# Designing an antibody Fv against a DUF433 protein

The target is a DUF433 domain-containing protein from a Chloroflexota bacterium: MPSGNQRPEFLTEHPHIIRLQGVHGGRPIVRGTGVSVQTIVALFKQNVSPEQIVEDYDGDLTFAQVYDALSYYYDHPGEIDQYLEENRAALEQGWQPPVSS

The starting Fv, with VH and VL each numbered sequentially: VH: QVQLKESGPGLVAPSQSLSITCTVSGFSLSSGRVNWVRQPPGKGLEWLGMIDSDGDTSYNSALKSRLSISKDNSKSQVFLKMNSLHTDDTARYYCARLQYSDEDYWGQGTTLTVSS VL: DIQMTQSPASLSASVGETVTITCRASGNVNNRLAWYQQKQGKSPQLLVYYASLLADGVPSRFSGSGSGTQYSLKINSLQPEDFGSYYCQHYYDYPLTFGGGTKLEIK

Backbone model:
């Protein structure tokens, strides 16, 4: 116990995906980063490929991390979809969807 | 958790060189990139450059002949060097971990004044 | 290089009003567009990434929209804490560039 307080890590069955108490409300994140699984899923659902996600976050995310986040999603789609719906409902009160271009 | 802090000379004469150190914690420079951004007094933000996990750099096109970014992974430090300073280089200089996701992390910035 | 043209440069509004700030890119940035808020004397803070996704803790009265070369930030029902400067930034290709900024002042 030589270091100061650290937030407890809660492991998942996915080696790159953890929860940290007090971070993103305890939602699943990529271990060692500030990037949530729901962010990666949101990009993926907007047709940003895993390759493009890695390229956009080069030096911050690896292929293993991105694919593990997507794998977590497919093991827990209800959980992640609920988080995305919670964010969508909040946005719709103060934001209009983009018009088709 | 993720923290960045800039340290620099404060006041420098024109034509001299600037060296600013960004000390990071909460992430490894071998797996994360760092950006440099400046802001002249009363003006907007200007991106200066970045260094990625592999040590590759990119620079603002207008400033690239005068800029150099390097790092020391073992010391968790990133270095910004700018040669041939002008009074127009007076600004607050930030280092930042720009993730374009739920959170970004910025240092508090350090002020550089270029004056005789 | 892609340049960002942000407008207006300054804006006065009252608490409770709705305001919109726009950015135009000189080339397609394919939704790699962020919005930052900066309060006087503080570091910038991310509000929006990927054109329309809110950063953590950002109130729902903020919204981003747009695609291609045209992007907007809308602030509904302004609160006193919303006054400050706003910047767009693309992150599609290096070099990255910021818009010129919008100073939002209380009327």
């Amino acid at each position: 116990m030589p270091s100061g307080n650290q937030r407890p890590e809660f492991l998942t069955e996915h080696p790159h995906i953890i929860r940290l108490q007090g971070v993103h409300g305890g939602r699943p994140i990529v271990r060692g980063t500030g990037v949530s699984v729901q962010t990666i899923v949101a990009l993926f659902k907007q047709n940003v490929s895993p390759e493009q996600i890695v390229e956009d976050y080069d030096g911050d995310l690896t292929f293993a991390q991105v694919y593990d986040a997507l794998s977590y999603y497919y093991d827990h789609p209800g959980e992640i979809d609920q988080y995305l719906e919670e964010n969508r409902a909040a946005l719709e009160q103060g934001w209009q969807p983009p018009v088709s271009s | 958790q993720v923290q960045l802090k800039e340290s620099g000379p404060g006041l420098v004469a024109p034509s001299q060189s600037l060296s600013i150190t960004c000390t990071v914690s909460g992430f490894s420079l071998s797996s994360g990139r760092v950006n440099w951004v400046r802001q002249p007094p009363g003006k907007g933000l200007e991106w200066l450059g970045m260094i990625d996990s592999d040590g590759d750099t990119s620079y603002n096109s207008a400033l690239k002949s005068r800029l150099s970014i390097s790092k020391d992974n073992s010391k968790s430090q990133v270095f910004l060097k700018m040669n041939s300073l002008h009074t127009d280089d007076t600004a607050r200089y930030y280092c930042a971990r720009l993730q374009y996701s739920d959170e970004d992390y910025w240092g508090q910035g350090t002020t550089l004044t270029v004056s005789s | 290089d892609i340049q960002m043209t942000q407008s207006p440069a300054s804006l006065s509004a009252s608490v409770g009003e709705t305001v919109t700030i726009t950015c135009r890119a000189s080339g397609n940035v394919n939704n790699r567009l962020a919005w930052y808020q900066q309060k006087q004397g503080k570091s910038p803070q991310l509000l929006v990434y990927y054109a329309s996704l809110l950063a953590d803790g950002v109130p729902s009265r903020f919204s981003g929209s747009g695609s291609g070369t045209q992007y907007s930030l809308k602030i509904n029902s302004l609160q006193p804490e919303d006054f400050g400067s706003y910047y767009c930034q693309h992150y599609y290709d290096y070099p990255l560039t910021f818009g010129g900024g919008t100073k939002l002042e209380i009327k």

Nothing here is measured: all structures and effects on binding are computed predictions.

## Trial 1

Mutating VH glutamine 99 to glycine and serine 101 to alanine leaves predicted binding about the same. In CDR-H3, Gln99 only grazes the target, while Ser101 rests against target Val35 and Tyr57. Both smaller replacements make little contact, but the pose shifts and VH Arg33 gains a salt bridge to target Asp58, perhaps compensating. The starting design remains the running best.

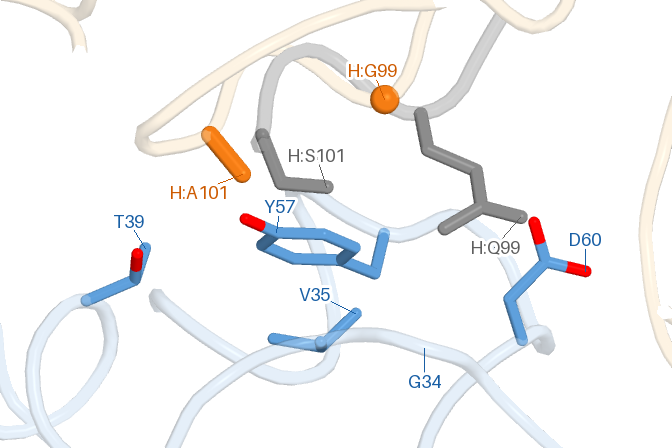
VH serine 101 to alanine and glutamine 99 to glycine near target Val35 and Tyr57, with old side chains gray, new ones orange and target residues blue. The close-ups each come from a single predicted structure, whose polar contacts are dashed; the text goes by what most predictions agree on, which may be fewer bonds.

## Trial 2

With VH serine 28 changed to phenylalanine and serine 30 to threonine, the design ranks higher. Neither CDR-H1 position touches the target steadily before or after, so contacts do not explain the gain. Both mutations enter the running best.

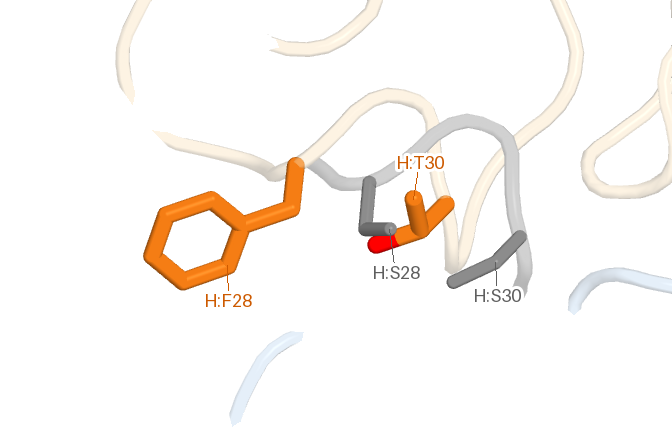
VH serine 28 to phenylalanine and serine 30 to threonine, with no target residue close enough to draw.

## Trial 3

VH aspartate 52 to serine and tyrosine 100 to phenylalanine leave the ranking essentially unchanged. Position 52 has no steady contact either way. Position 100 loses its backbone hydrogen bond to target Tyr57, while VL Tyr94 gains a bond to target Asp58, possibly an even trade. Neither mutation is kept.

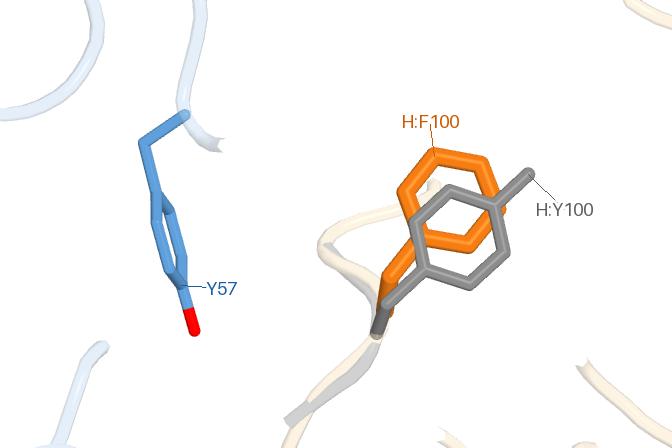
VH tyrosine 100 to phenylalanine beside target Tyr57.

## Trial 4

VH serine 31 to leucine and serine 101 to threonine are predicted to impair binding severely. Ser31 lies lightly against target Gly32, Gly59 and Asp60, and Ser101 sits against target Thr39. The variant has no reliable pose and is dropped. Extra bulk may crowd either site.

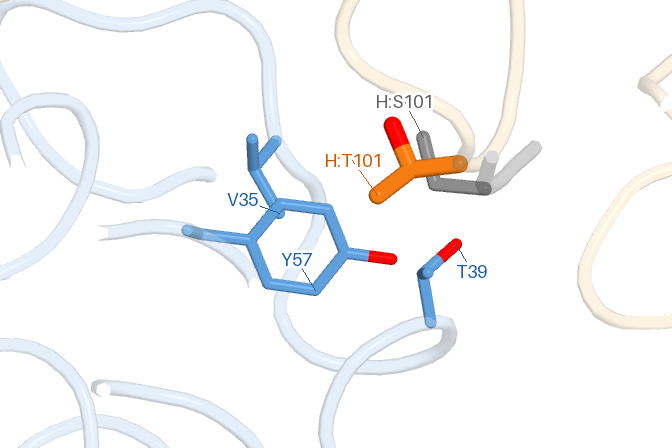
VH serine 101 to threonine near target Val35, Thr39 and Tyr57.

## Trial 5

Changing VL tyrosine 50 to aspartate makes the design far less likely to bind, by the model. The CDR-L2 tyrosine covers target Leu43 and Val48, and without it no dependable complex emerges. A short, charged side chain is probably a poor partner for this hydrophobic patch. Tyr50 stays.

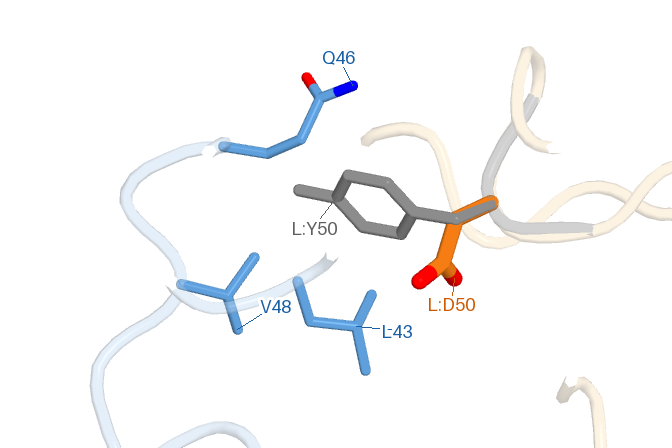
VL tyrosine 50 to aspartate, superimposed on the earlier pose, near target Leu43, Gln46 and Val48.

## Trial 6

VH serine 53 to valine with VL leucine 53 to methionine ranks far lower. VH Ser53 fits against target Gly59, and VL Leu53 against target Ala42. The variant cannot be placed confidently and is discarded. Close fits against such small residues may tolerate little reshaping, though either mutation could be responsible.

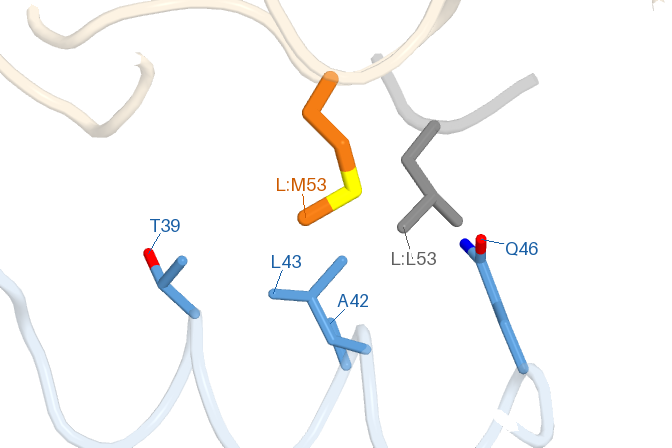
VL leucine 53 to methionine near target Ala42 and Leu43.

## Trial 7

VH glycine 26 to isoleucine is predicted to improve binding. Neither residue holds a contact with the target, but the pose shifts and nearby VH Phe28 now nestles against target Leu20, Val23 and Thr33. Isoleucine allows fewer backbone conformations than glycine, so it may steer CDR-H1 toward this largely nonpolar surface. Ile26 is carried forward.

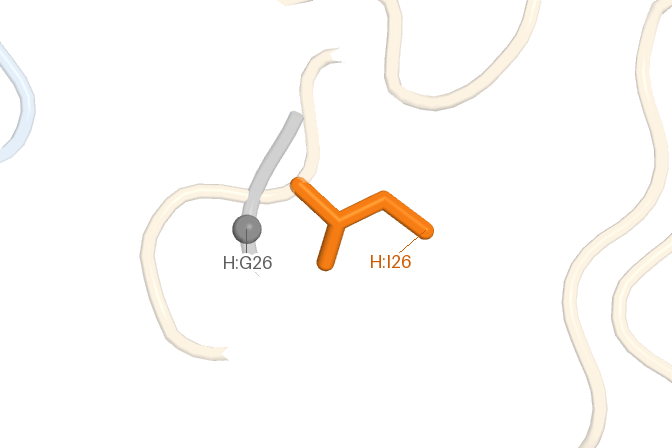
VH glycine 26 to isoleucine, with no target residue close enough to draw.

## Trial 8

VH aspartate 52 to serine and aspartate 102 to glutamate, with VL valine 29 to isoleucine and aspartate 93 to serine, give what is expected to be a stronger binder. In the running best, VH Asp52 lies near target Asp58, so serine plausibly relieves repulsion. The longer VH Glu102 still leans on target His24 and hydrogen-bonds to Ser36 and Thr39, though a bond to the Ser36 backbone goes. Neither VL position makes steady contact.

As the pose shifts, VH Arg33 gains a bond to the target Tyr57 backbone, and VH Phe28 leaves target Thr33. No single mutation can be credited, and all four join the running best.

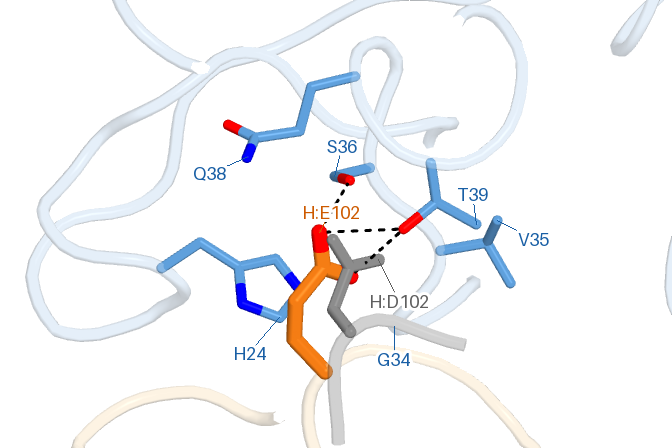
VH aspartate 102 to glutamate near target His24, Ser36 and Thr39.

## Trial 9

Combining VH phenylalanine 28 to serine, valine 34 to isoleucine, tyrosine 100 to phenylalanine and glutamate 102 to aspartate lowers the ranking sharply. Ser28 gives up target Leu20 and Val23, and VH Thr30 loses its backbone bond to target Gly32. Asp102 still bonds to target Ser36 and Thr39 but leaves His24. Phe100 keeps its backbone bond to target Tyr57, and VH position 34 stays out of contact. Weakened CDR-H1 contact is a plausible cause, and the set is rejected.

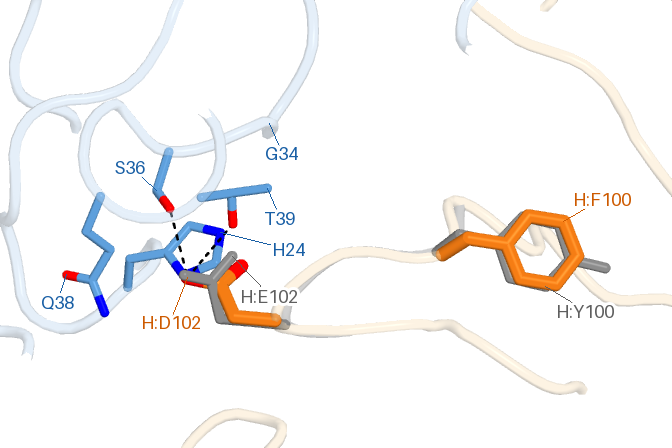
VH glutamate 102 to aspartate and tyrosine 100 to phenylalanine, with target His24, Ser36 and Thr39.

## Trial 10

VH phenylalanine 28 to serine, glutamine 99 to tyrosine and glutamate 103 to isoleucine, plus VL serine 52 to alanine, are predicted to impair binding greatly. Glancing contacts become real packing, for Tyr99 on target Thr33 and Gly34 and for Ile103 on target His24. VL position 52 stays clear. However, Ser28 abandons the hydrophobic patch, and VH Phe27, Leu29 and Thr30 lose contacts too, which apparently outweighs the additions. None is retained.

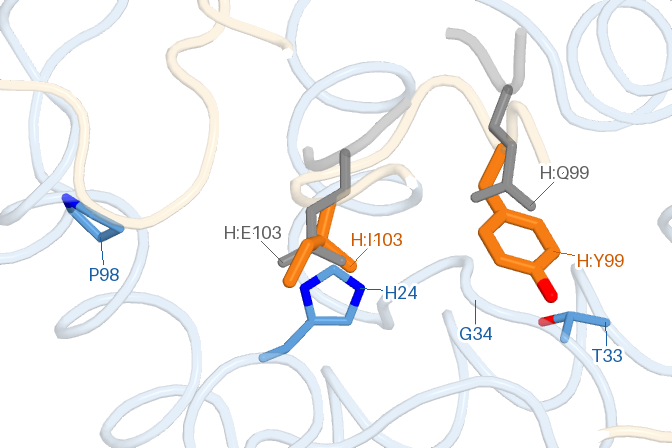
VH glutamine 99 to tyrosine and glutamate 103 to isoleucine near target His24, Thr33 and Gly34.

## Trial 11

With VH leucine 29 to phenylalanine, tyrosine 100 to phenylalanine, serine 101 to lysine and glutamate 102 to arginine, a much weaker binder is expected. Phe29 adds target Gly34 to its Thr33 contact, and Lys101 trades target Val35 for Thr39, Tyr57 and the Asp56 backbone. Phe100 loses target Tyr57, while Arg102 exchanges target His24, Ser36 and Thr39 for Gln38. VL Tyr49 and Tyr94 also lose their hydrogen bonds. Reversing the charge at 102 may break up this polar network, although its effect is not isolated. The running best stands.

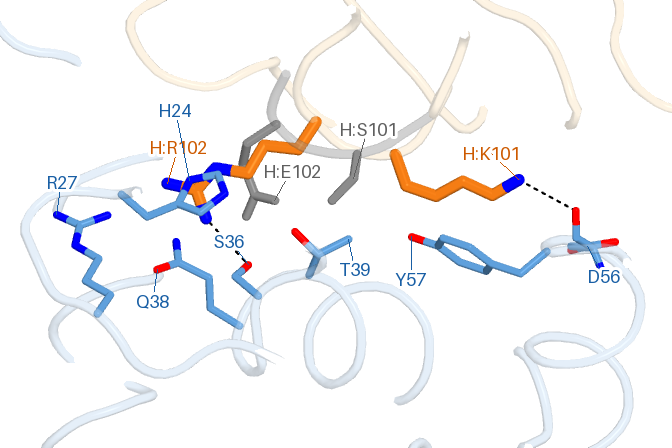
VH glutamate 102 to arginine and serine 101 to lysine near target His24, Gln38, Thr39 and Asp56.

## Trial 12

VL tyrosine 49 to aspartate ranks lower. This framework tyrosine both lies against target Thr39 and hydrogen-bonds to it. Aspartate does neither, presumably being too short, so Tyr49 stays.

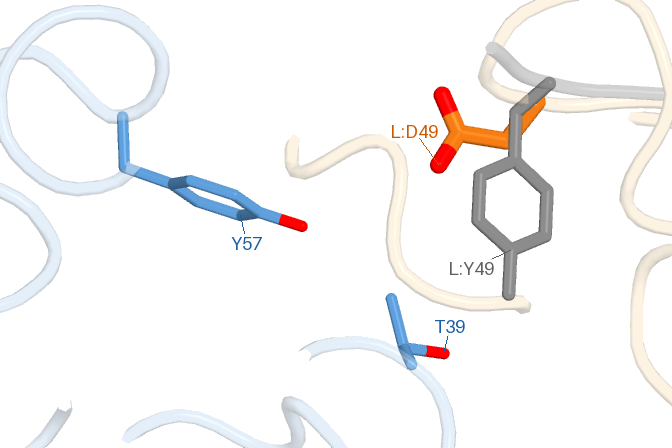
VL tyrosine 49 to aspartate near target Thr39 and Tyr57.

## Trial 13

On its own, VH phenylalanine 28 to serine is predicted to impair binding greatly. Instead of covering target Leu20 and Val23, the position only brushes Gln6. The pose moves, and VH Phe27, Leu29 and Thr30 lose their holds on target Arg7, Thr33 and Gly32, despite new contacts nearby. The ring appears to anchor the loop, and its loss could alone account for trials 9 and 10. Phe28 is kept.

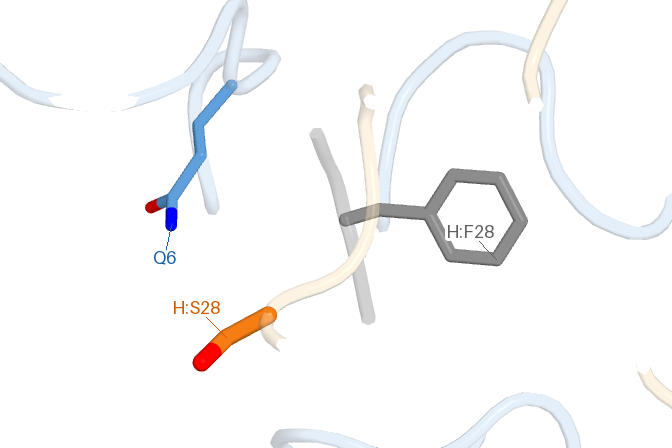
VH phenylalanine 28 to serine near target Gln6, with the old binder superimposed on the new pose.

## Trial 14

VH phenylalanine 28 to serine, arginine 33 to lysine and serine 53 to aspartate, with VL leucine 53 to glutamine, make binding far less likely, by the model. No trustworthy pose results. Arg33 had bonded to the target Tyr57 backbone and formed a salt bridge with Asp60, while both residues numbered 53 made only light contact. Lysine offers fewer hydrogen-bonding options, and VH Asp53 adds charge near an acidic loop, but losing Phe28 may be explanation enough. All four are dropped.

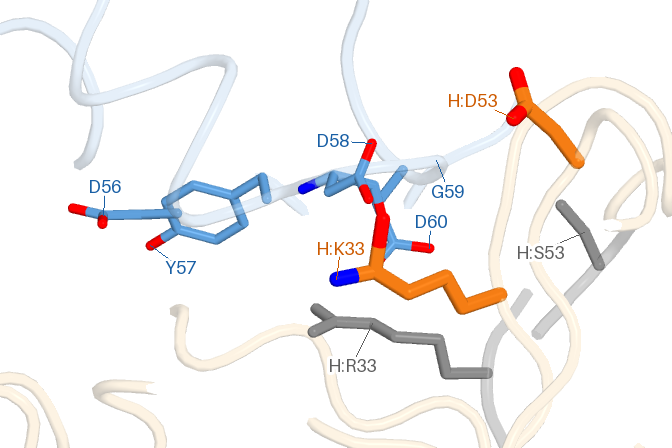
VH arginine 33 to lysine and serine 53 to aspartate near target Tyr57, Asp58, Gly59 and Asp60.

## Trial 15

VL tyrosine 94 to phenylalanine yields a design expected to bind more weakly. Removing this CDR-L3 hydroxyl removes the hydrogen bond to target Asp58. VH Arg33 also loses its salt bridge to target Asp60 and switches its backbone partner from Tyr57 to Asp58. The hydroxyl seems to help organize these contacts, and Tyr94 remains.

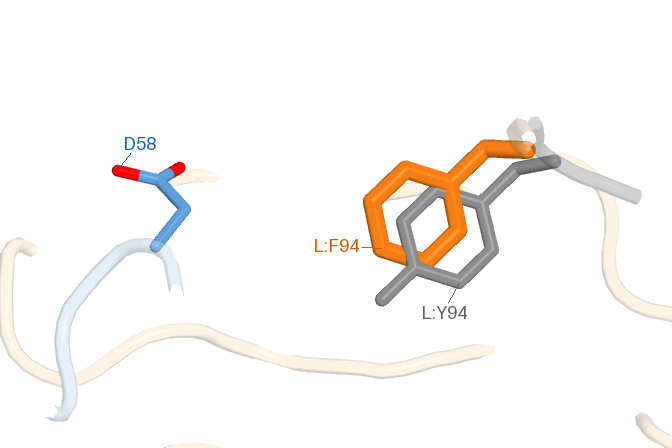
VL tyrosine 94 to phenylalanine beside target Asp58.

## Trial 16

Pairing VL tyrosine 50 to threonine with leucine 54 to isoleucine lowers the ranking. Tyr50 covers target Leu43, Gln46 and Val48, whereas threonine just skims the first two. Position 54 newly reaches target Asn87 and Leu91, and VH Glu102 gains a salt bridge to target Arg27. These gains apparently cannot replace the ring, consistent with trial 5. The pair is not kept.

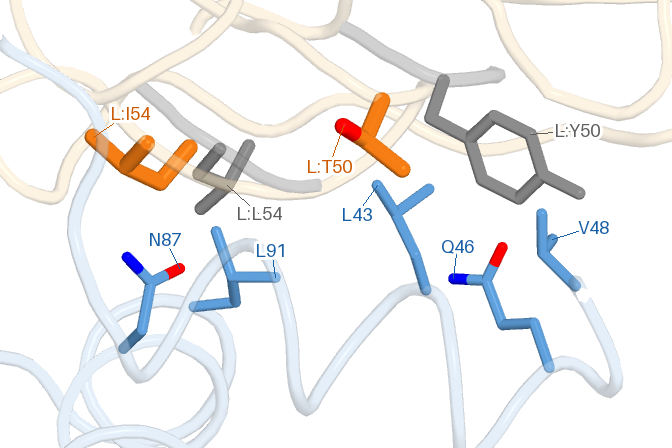
VL tyrosine 50 to threonine and leucine 54 to isoleucine near target Leu43, Gln46, Val48, Asn87 and Leu91.

## What this target wants

The best design comes from trial 8 and ranks far above the start, with a confidently predicted interface. It carries the new residues VH Ile26, Phe28, Thr30, Ser52 and Glu102, and VL Ile29 and Ser93.

Final sequence: VH: QVQLKESGPGLVAPSQSLSITCTVSIFFLTSGRVNWVRQPPGKGLEWLGMISSDGDTSYNSALKSRLSISKDNSKSQVFLKMNSLHTDDTARYYCARLQYSEEDYWGQGTTLTVSS VL: DIQMTQSPASLSASVGETVTITCRASGNINNRLAWYQQKQGKSPQLLVYYASLLADGVPSRFSGSGSGTQYSLKINSLQPEDFGSYYCQHYYSYPLTFGGGTKLEIK

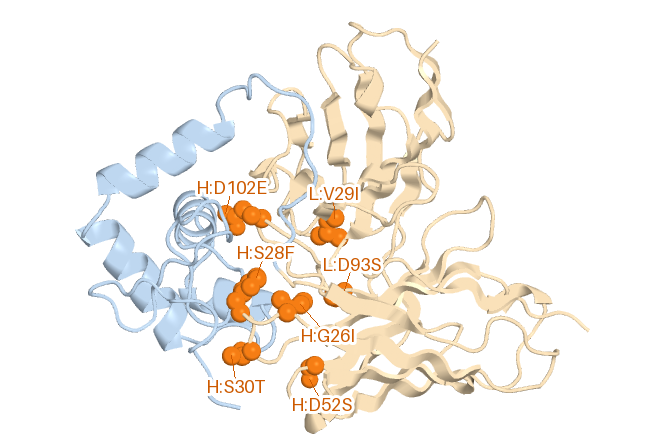
The final complex, with the target pale blue, the binder pale orange and side chains that differ from the start as orange spheres.

The predictions favor aromatic rings on two hydrophobic patches: VH Phe28 on target Leu20 and Val23, apparently positioned by VH Ile26, and VL Tyr50 on target Leu43 and Val48. They also favor tyrosines at VL 49 and 94, hydrogen-bonding to target Thr39 and Asp58.

With less direct evidence, they favor positive charge facing the target's acidic stretch, VH Arg33 at Asp60 and VL Arg32 at Asp56, and a neutral residue at VH 52. An acidic VH 102 suits target Ser36 and Thr39, beside a small VH 101.

The main things to avoid are small polar or charged replacements for the aromatic anchors and loss of the VL Tyr94 hydroxyl. Positive charge at VH 101 and 102 is also suspect. In these models, new contacts elsewhere do not make up for a lost anchor.